Researcher: The target is a LuxR family transcriptional regulator from Chitinophagaceae, possibly a single domain: MQTTATNRIETSLSSLSPREVEILYWIAEGKGSKEIAATLHLSVHTVQKHTKNIYRKLDVHNKIEALNKTKWLIASLYRNRN

The starting binder is an antibody Fv: VH: DVQLQESGPSLVKPSQTLSLTCSVTGDSITRGSWSWIRKFPGNRLEYMGYVTEGGSAYYNPSLKSRISITRDTSKNQYYLDLNSVTTEDTATYYCANSSDGYWGQGTLVTVSA VL: DIVLTQSPATLSVTPGNSVSLSCRASQSIGKLLHWYQQKSHESPRLLIKYQVFFQSGIPSRFSGSGSGTDFTLSINSVETEDFGMYFCQQDDNGSSTFGGGTKLEIK

Where do they meet?

Modeller: Numbering is sequential along each chain; binder residues carry VH or VL, and all others are the target's. VL Y50 and VL F53 cover a patch including Y25, W26 and L40. VH D100 and VL K49 form salt bridges with R19 and E22, respectively. Both chains surround H41, and VH E53 hydrogen-bonds to S43 and T46. All structures are predictions, and each outcome comes from comparing computed interfaces, not from measurement.

Researcher: What do VH D100N, VL F54Y and VL N93F do?

Modeller: Predicted affinity falls, so the parent sequence, our best so far, stays. Asparagine lacks the charge that pairs with R19, which may matter, but this design has no reliable pose from which to read new contacts.

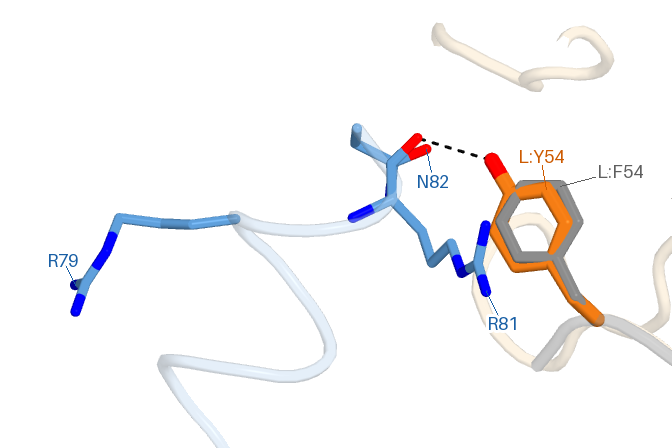
VL F54Y near target R79, R81 and N82, with the old side chain gray, the new one orange and target residues blue. In every panel, a dashed line is a polar contact in that particular model; only those that persist from model to model count as bonds in the text.

Researcher: And VL D91F with VL G94T?

Modeller: The pair lowers predicted affinity. Phenylalanine cannot reproduce the hydrogen bond from VL D91 to H41, though the complex is too uncertain to establish that as the cause.

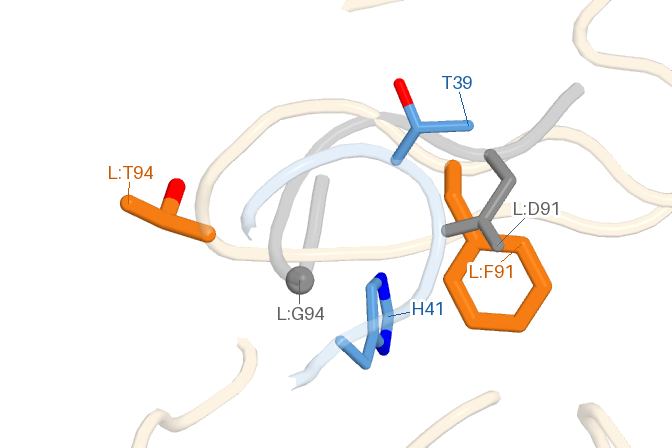
VL D91F and VL G94T beside target T39 and H41.

Researcher: What about VH T52D and VH E53D?

Modeller: Predicted affinity rises sharply, and both enter the parent sequence. VH D52 rests against L42, where threonine has no stable contact. VH D53 keeps the hydrogen bonds to S43 and T46 and also meets L42. Short carboxylates plausibly suit these hydroxyl and backbone donors, but the two substitutions share the credit.

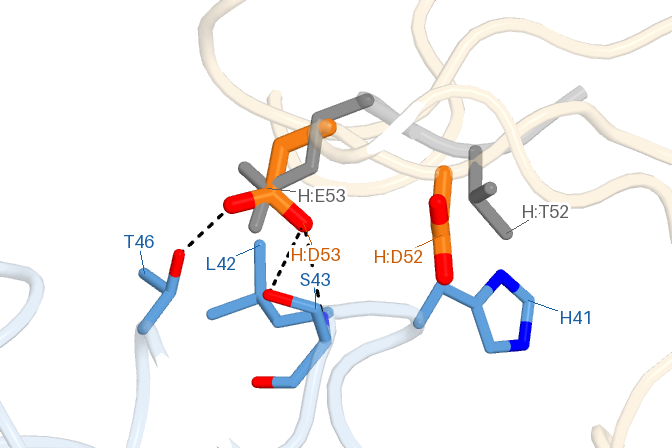
VH T52D and VH E53D with target H41, L42, S43 and T46.

Researcher: How do VH A57I and VL G94T fare?

Modeller: Predicted affinity is essentially unchanged, and neither is kept. Neither position consistently reaches the target before or after, although VH D53 loses its packing against T46.

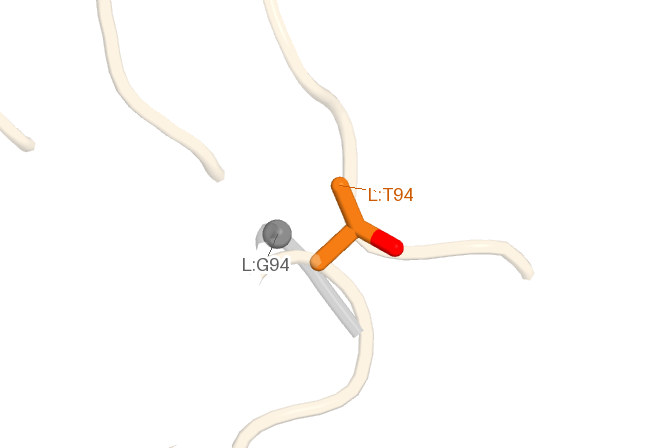
VL G94T, with no target residue close enough to draw.

Researcher: Suppose VH S98D accompanies VL D91F.

Modeller: Then predicted affinity falls. VH D98 hydrogen-bonds to H41, which the serine only grazes, while VL F91 stays against H41 without the aspartate's hydrogen bond. The pose also shifts, so moving that bond between chains may disturb the fit.

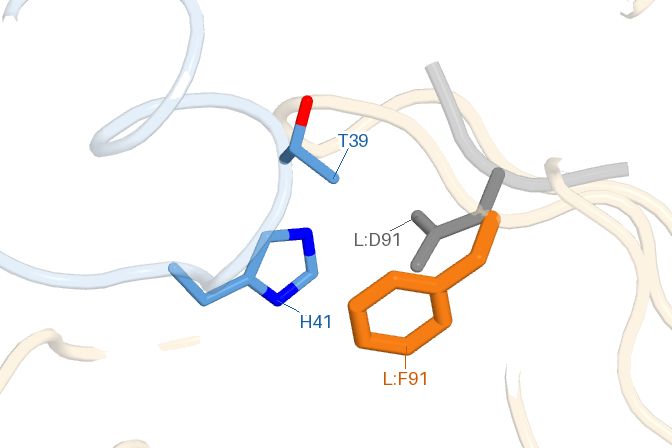
VL D91F beside target T39 and H41.

Researcher: What happens with VL L32A, VL D91F and VL G94T?

Modeller: Predicted affinity rises, and all three carry forward. VL A32 still contacts W26, and VL T94 now reaches A38. VL F91 lies against H41, giving up the hydrogen bond there but making one through its backbone to T39, while VH Y47 gains a hydrogen bond to H41. Since VL D91F also appears in two poorer designs, its value probably depends on its neighbours; the smaller alanine may leave room for the ring.

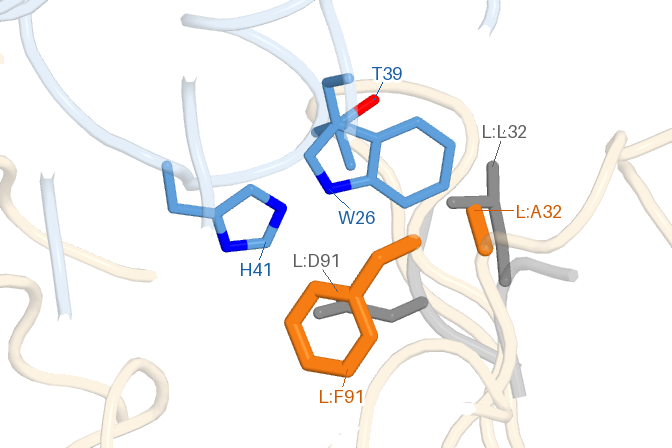
VL D91F and VL L32A with target W26, T39 and H41.

Researcher: And VL A32L, VL Y50I and VL F91T?

Modeller: Predicted affinity falls steeply. VL L32 adds contact with T39, but VL I50 loses the tyrosine's packing against T39 and L40, and VL T91 no longer covers H41. The salt bridge to R19 also disappears. Smaller branched side chains seem to be poor substitutes for these rings.

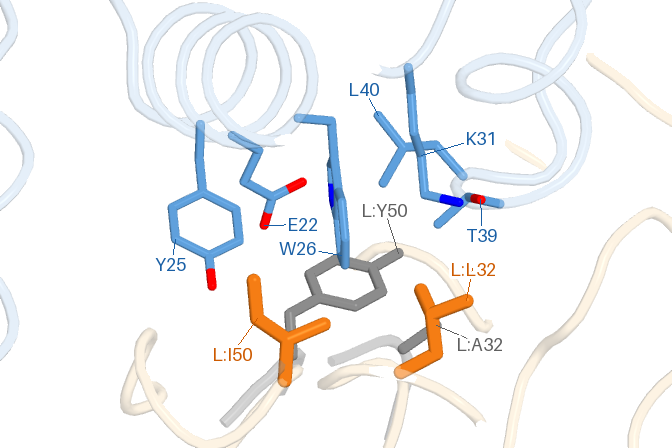
VL Y50I and VL A32L near target Y25, W26, T39 and L40.

Researcher: What comes of VH S99Y, VH D100Q and VL D92E?

Modeller: A fall in predicted affinity. VH Y99 packs against R19 and E22, where serine offers little, and VL E92 gains a salt bridge with target K31. However, neutral VH Q100 lets go of R19, and losing that charge pair may outweigh the additions.

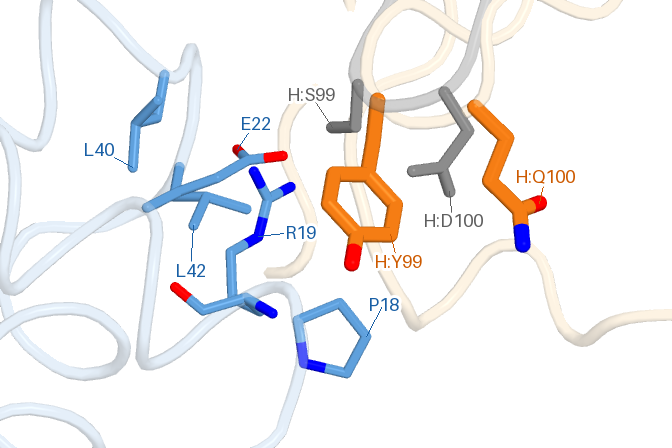
VH S99Y and VH D100Q near target R19, E22 and L40.

Researcher: How about VL F54L with VL T94P?

Modeller: Predicted affinity drops a long way. Proline contacts A38 as threonine does, but leucine only brushes R81, against which VL F54 packs, and the backbone hydrogen bond from VL I58 to R81 goes. A flat ring may support arginine better, or proline may strain its loop.

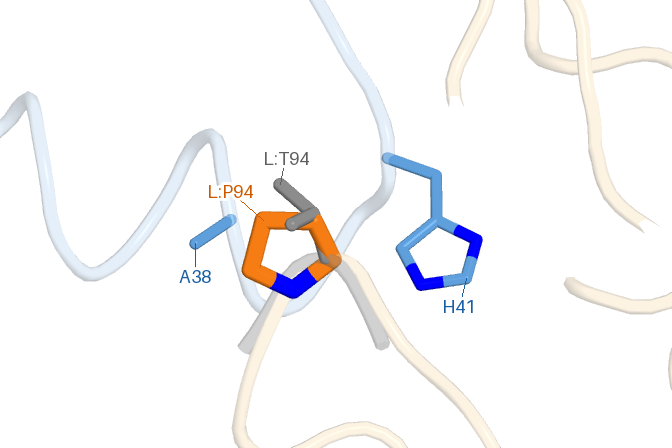
VL T94P beside target A38 and H41.

Researcher: What of VH D52Y, VL F91D and VL T94G?

Modeller: This design has much lower predicted affinity. VH Y52 still meets L42 and S43, and VL G94 swaps packing on A38 for a backbone hydrogen bond. VL D91 stays against H41 but loses the bond to T39, and VL A32 leaves W26. Undoing two earlier substitutions may loosen the fit, though the tyrosine could also be responsible.

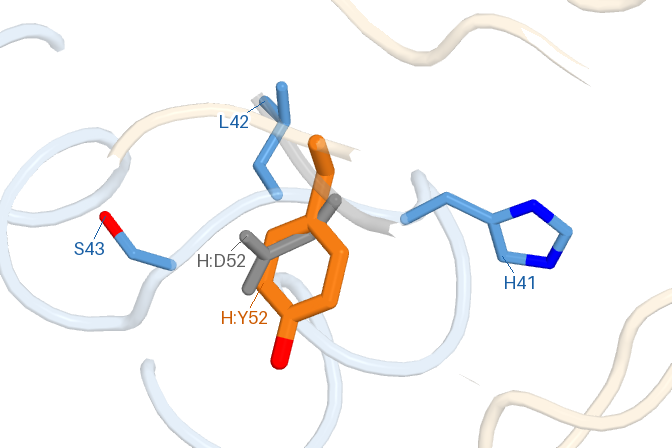
VH D52Y with target H41, L42 and S43.

Researcher: And VL D92Y together with VL S96H?

Modeller: Predicted affinity falls sharply. Both positions go from glancing to close contact: VL Y92 meets W26, and VL H96 hydrogen-bonds to T39 and H41. Meanwhile VH D100 loses its salt bridge with R19, and VL Y50 its packing against T39. The added bulk may displace more valuable interactions.

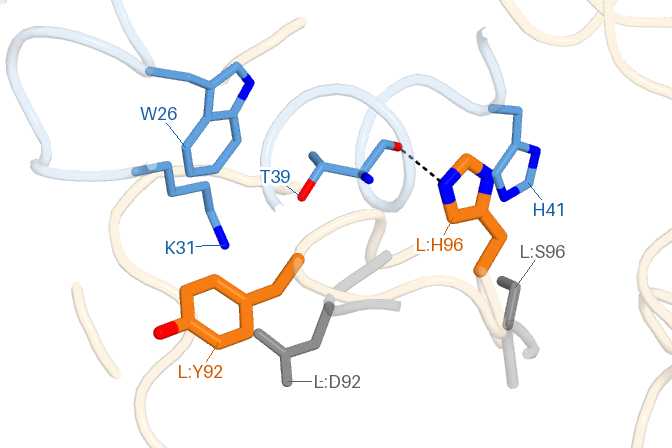
VL D92Y and VL S96H with target W26, K31, T39 and H41.

Researcher: What do VH D53M and VL Y50F give?

Modeller: A large fall in predicted affinity, with no dependable placement of the binder. Methionine removes the carboxylate that bonds to S43 and T46, and phenylalanine removes a hydroxyl from the ring beside T39. Either loss could matter.

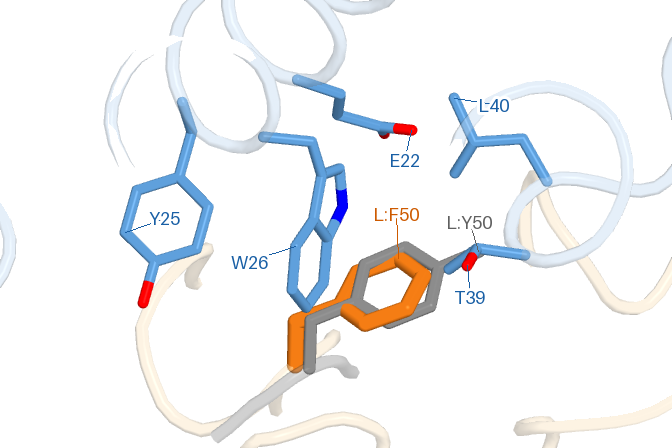
VL Y50F among target E22, Y25, W26, T39 and L40.

Researcher: How do VH R31S, VL D92A and VL S95H compare?

Modeller: They raise predicted affinity and join the parent sequence. The contacts do not explain why: VL A92 skims T39 just as aspartate does, the other two positions make no lasting contact, and VH D100 even ends up near the like-charged E22.

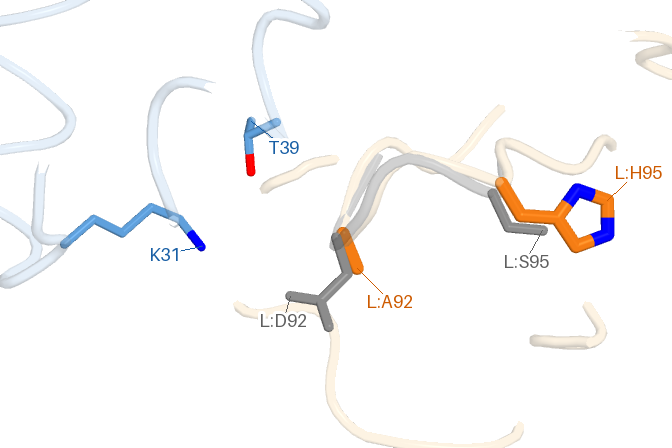
VL D92A and VL S95H near target K31 and T39.

Researcher: What about VH D53E with VL T94S?

Modeller: Predicted affinity falls. Glutamate makes the same contacts as aspartate, but neighbouring VH D52 comes off L42, and VL S94 has only a light touch on A38. The longer acid, the missing threonine methyl, or both may make the fit less snug.

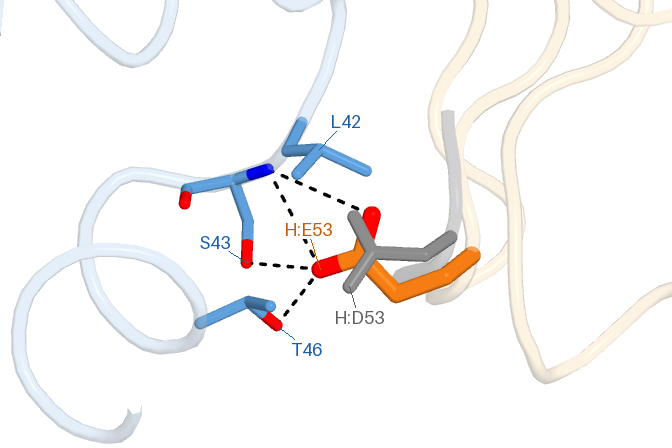
VH D53E with target L42, S43 and T46.

Researcher: And VH S99A with VL K31R?

Modeller: Predicted affinity rises, and both are kept. VH A99, like the serine, hardly engages the target. Where the lysine makes only marginal contact, VL R31 lies against Y25 and Y78 and forms a salt bridge with E29. VL Y50 also gains a backbone hydrogen bond to Y25. Arginine's flat, charged end suits this aromatic and acidic patch, making it the likelier contributor, though no design isolates it.

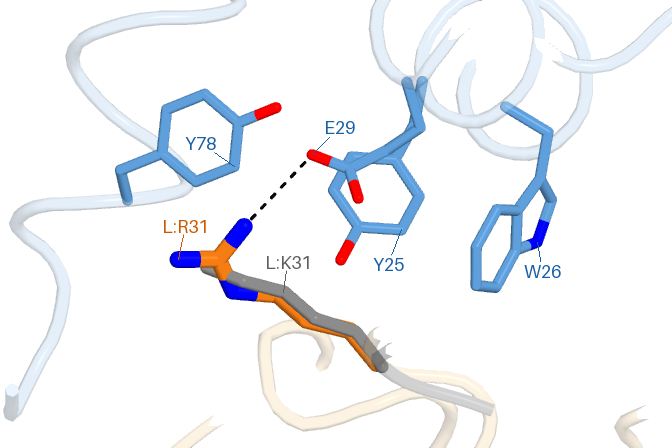
VL K31R with target Y25, W26, E29 and Y78.

Researcher: Which design is best overall?

Modeller: That last one, with predicted affinity far above the starting binder's. It carries R31S, T52D, E53D and S99A in VH, and K31R, L32A, D91F, D92A, G94T and S95H in VL.

Its sequence is: VH: DVQLQESGPSLVKPSQTLSLTCSVTGDSITSGSWSWIRKFPGNRLEYMGYVDDGGSAYYNPSLKSRISITRDTSKNQYYLDLNSVTTEDTATYYCANSADGYWGQGTLVTVSA VL: DIVLTQSPATLSVTPGNSVSLSCRASQSIGRALHWYQQKSHESPRLLIKYQVFFQSGIPSRFSGSGSGTDFTLSINSVETEDFGMYFCQQFANTHSTFGGGTKLEIK

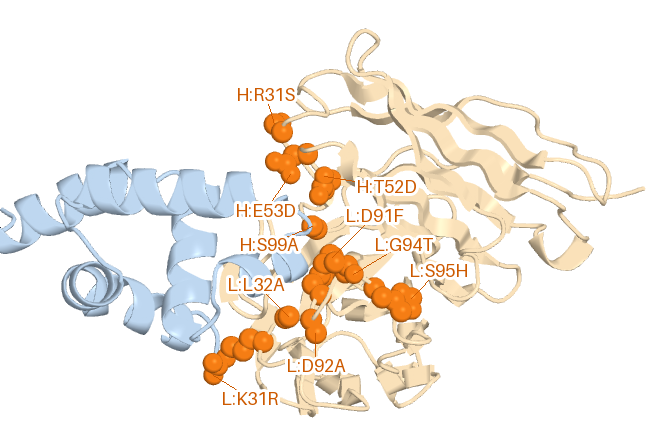
The final complex, with the target pale blue, the binder pale orange and side chains that differ from the start as orange spheres.

Researcher: So what does this target want from a binder?

Modeller: The predictions favor short acids at VH 52 and VH 53 for the surface around L42, S43 and T46, and complementary charges elsewhere: VH D100 for R19, VL K49 for E22 and VL R31 for E29. Aromatics carry much of the packing, with VL Y50 and VL F53 around Y25 and W26, VL F54 against R81, and VH Y47, VH Y50 and VL F91 around H41. That last ring fares best alongside a small VL A32 and a VL T94 reaching A38.

Because substitutions come in groups, these preferences are inferences. The predictions argue against neutralizing VH D100, replacing the interface rings with smaller side chains, or adding bulk at VH 99, VL 92 and VL 96, where new contacts coincide with loss of the R19 salt bridge.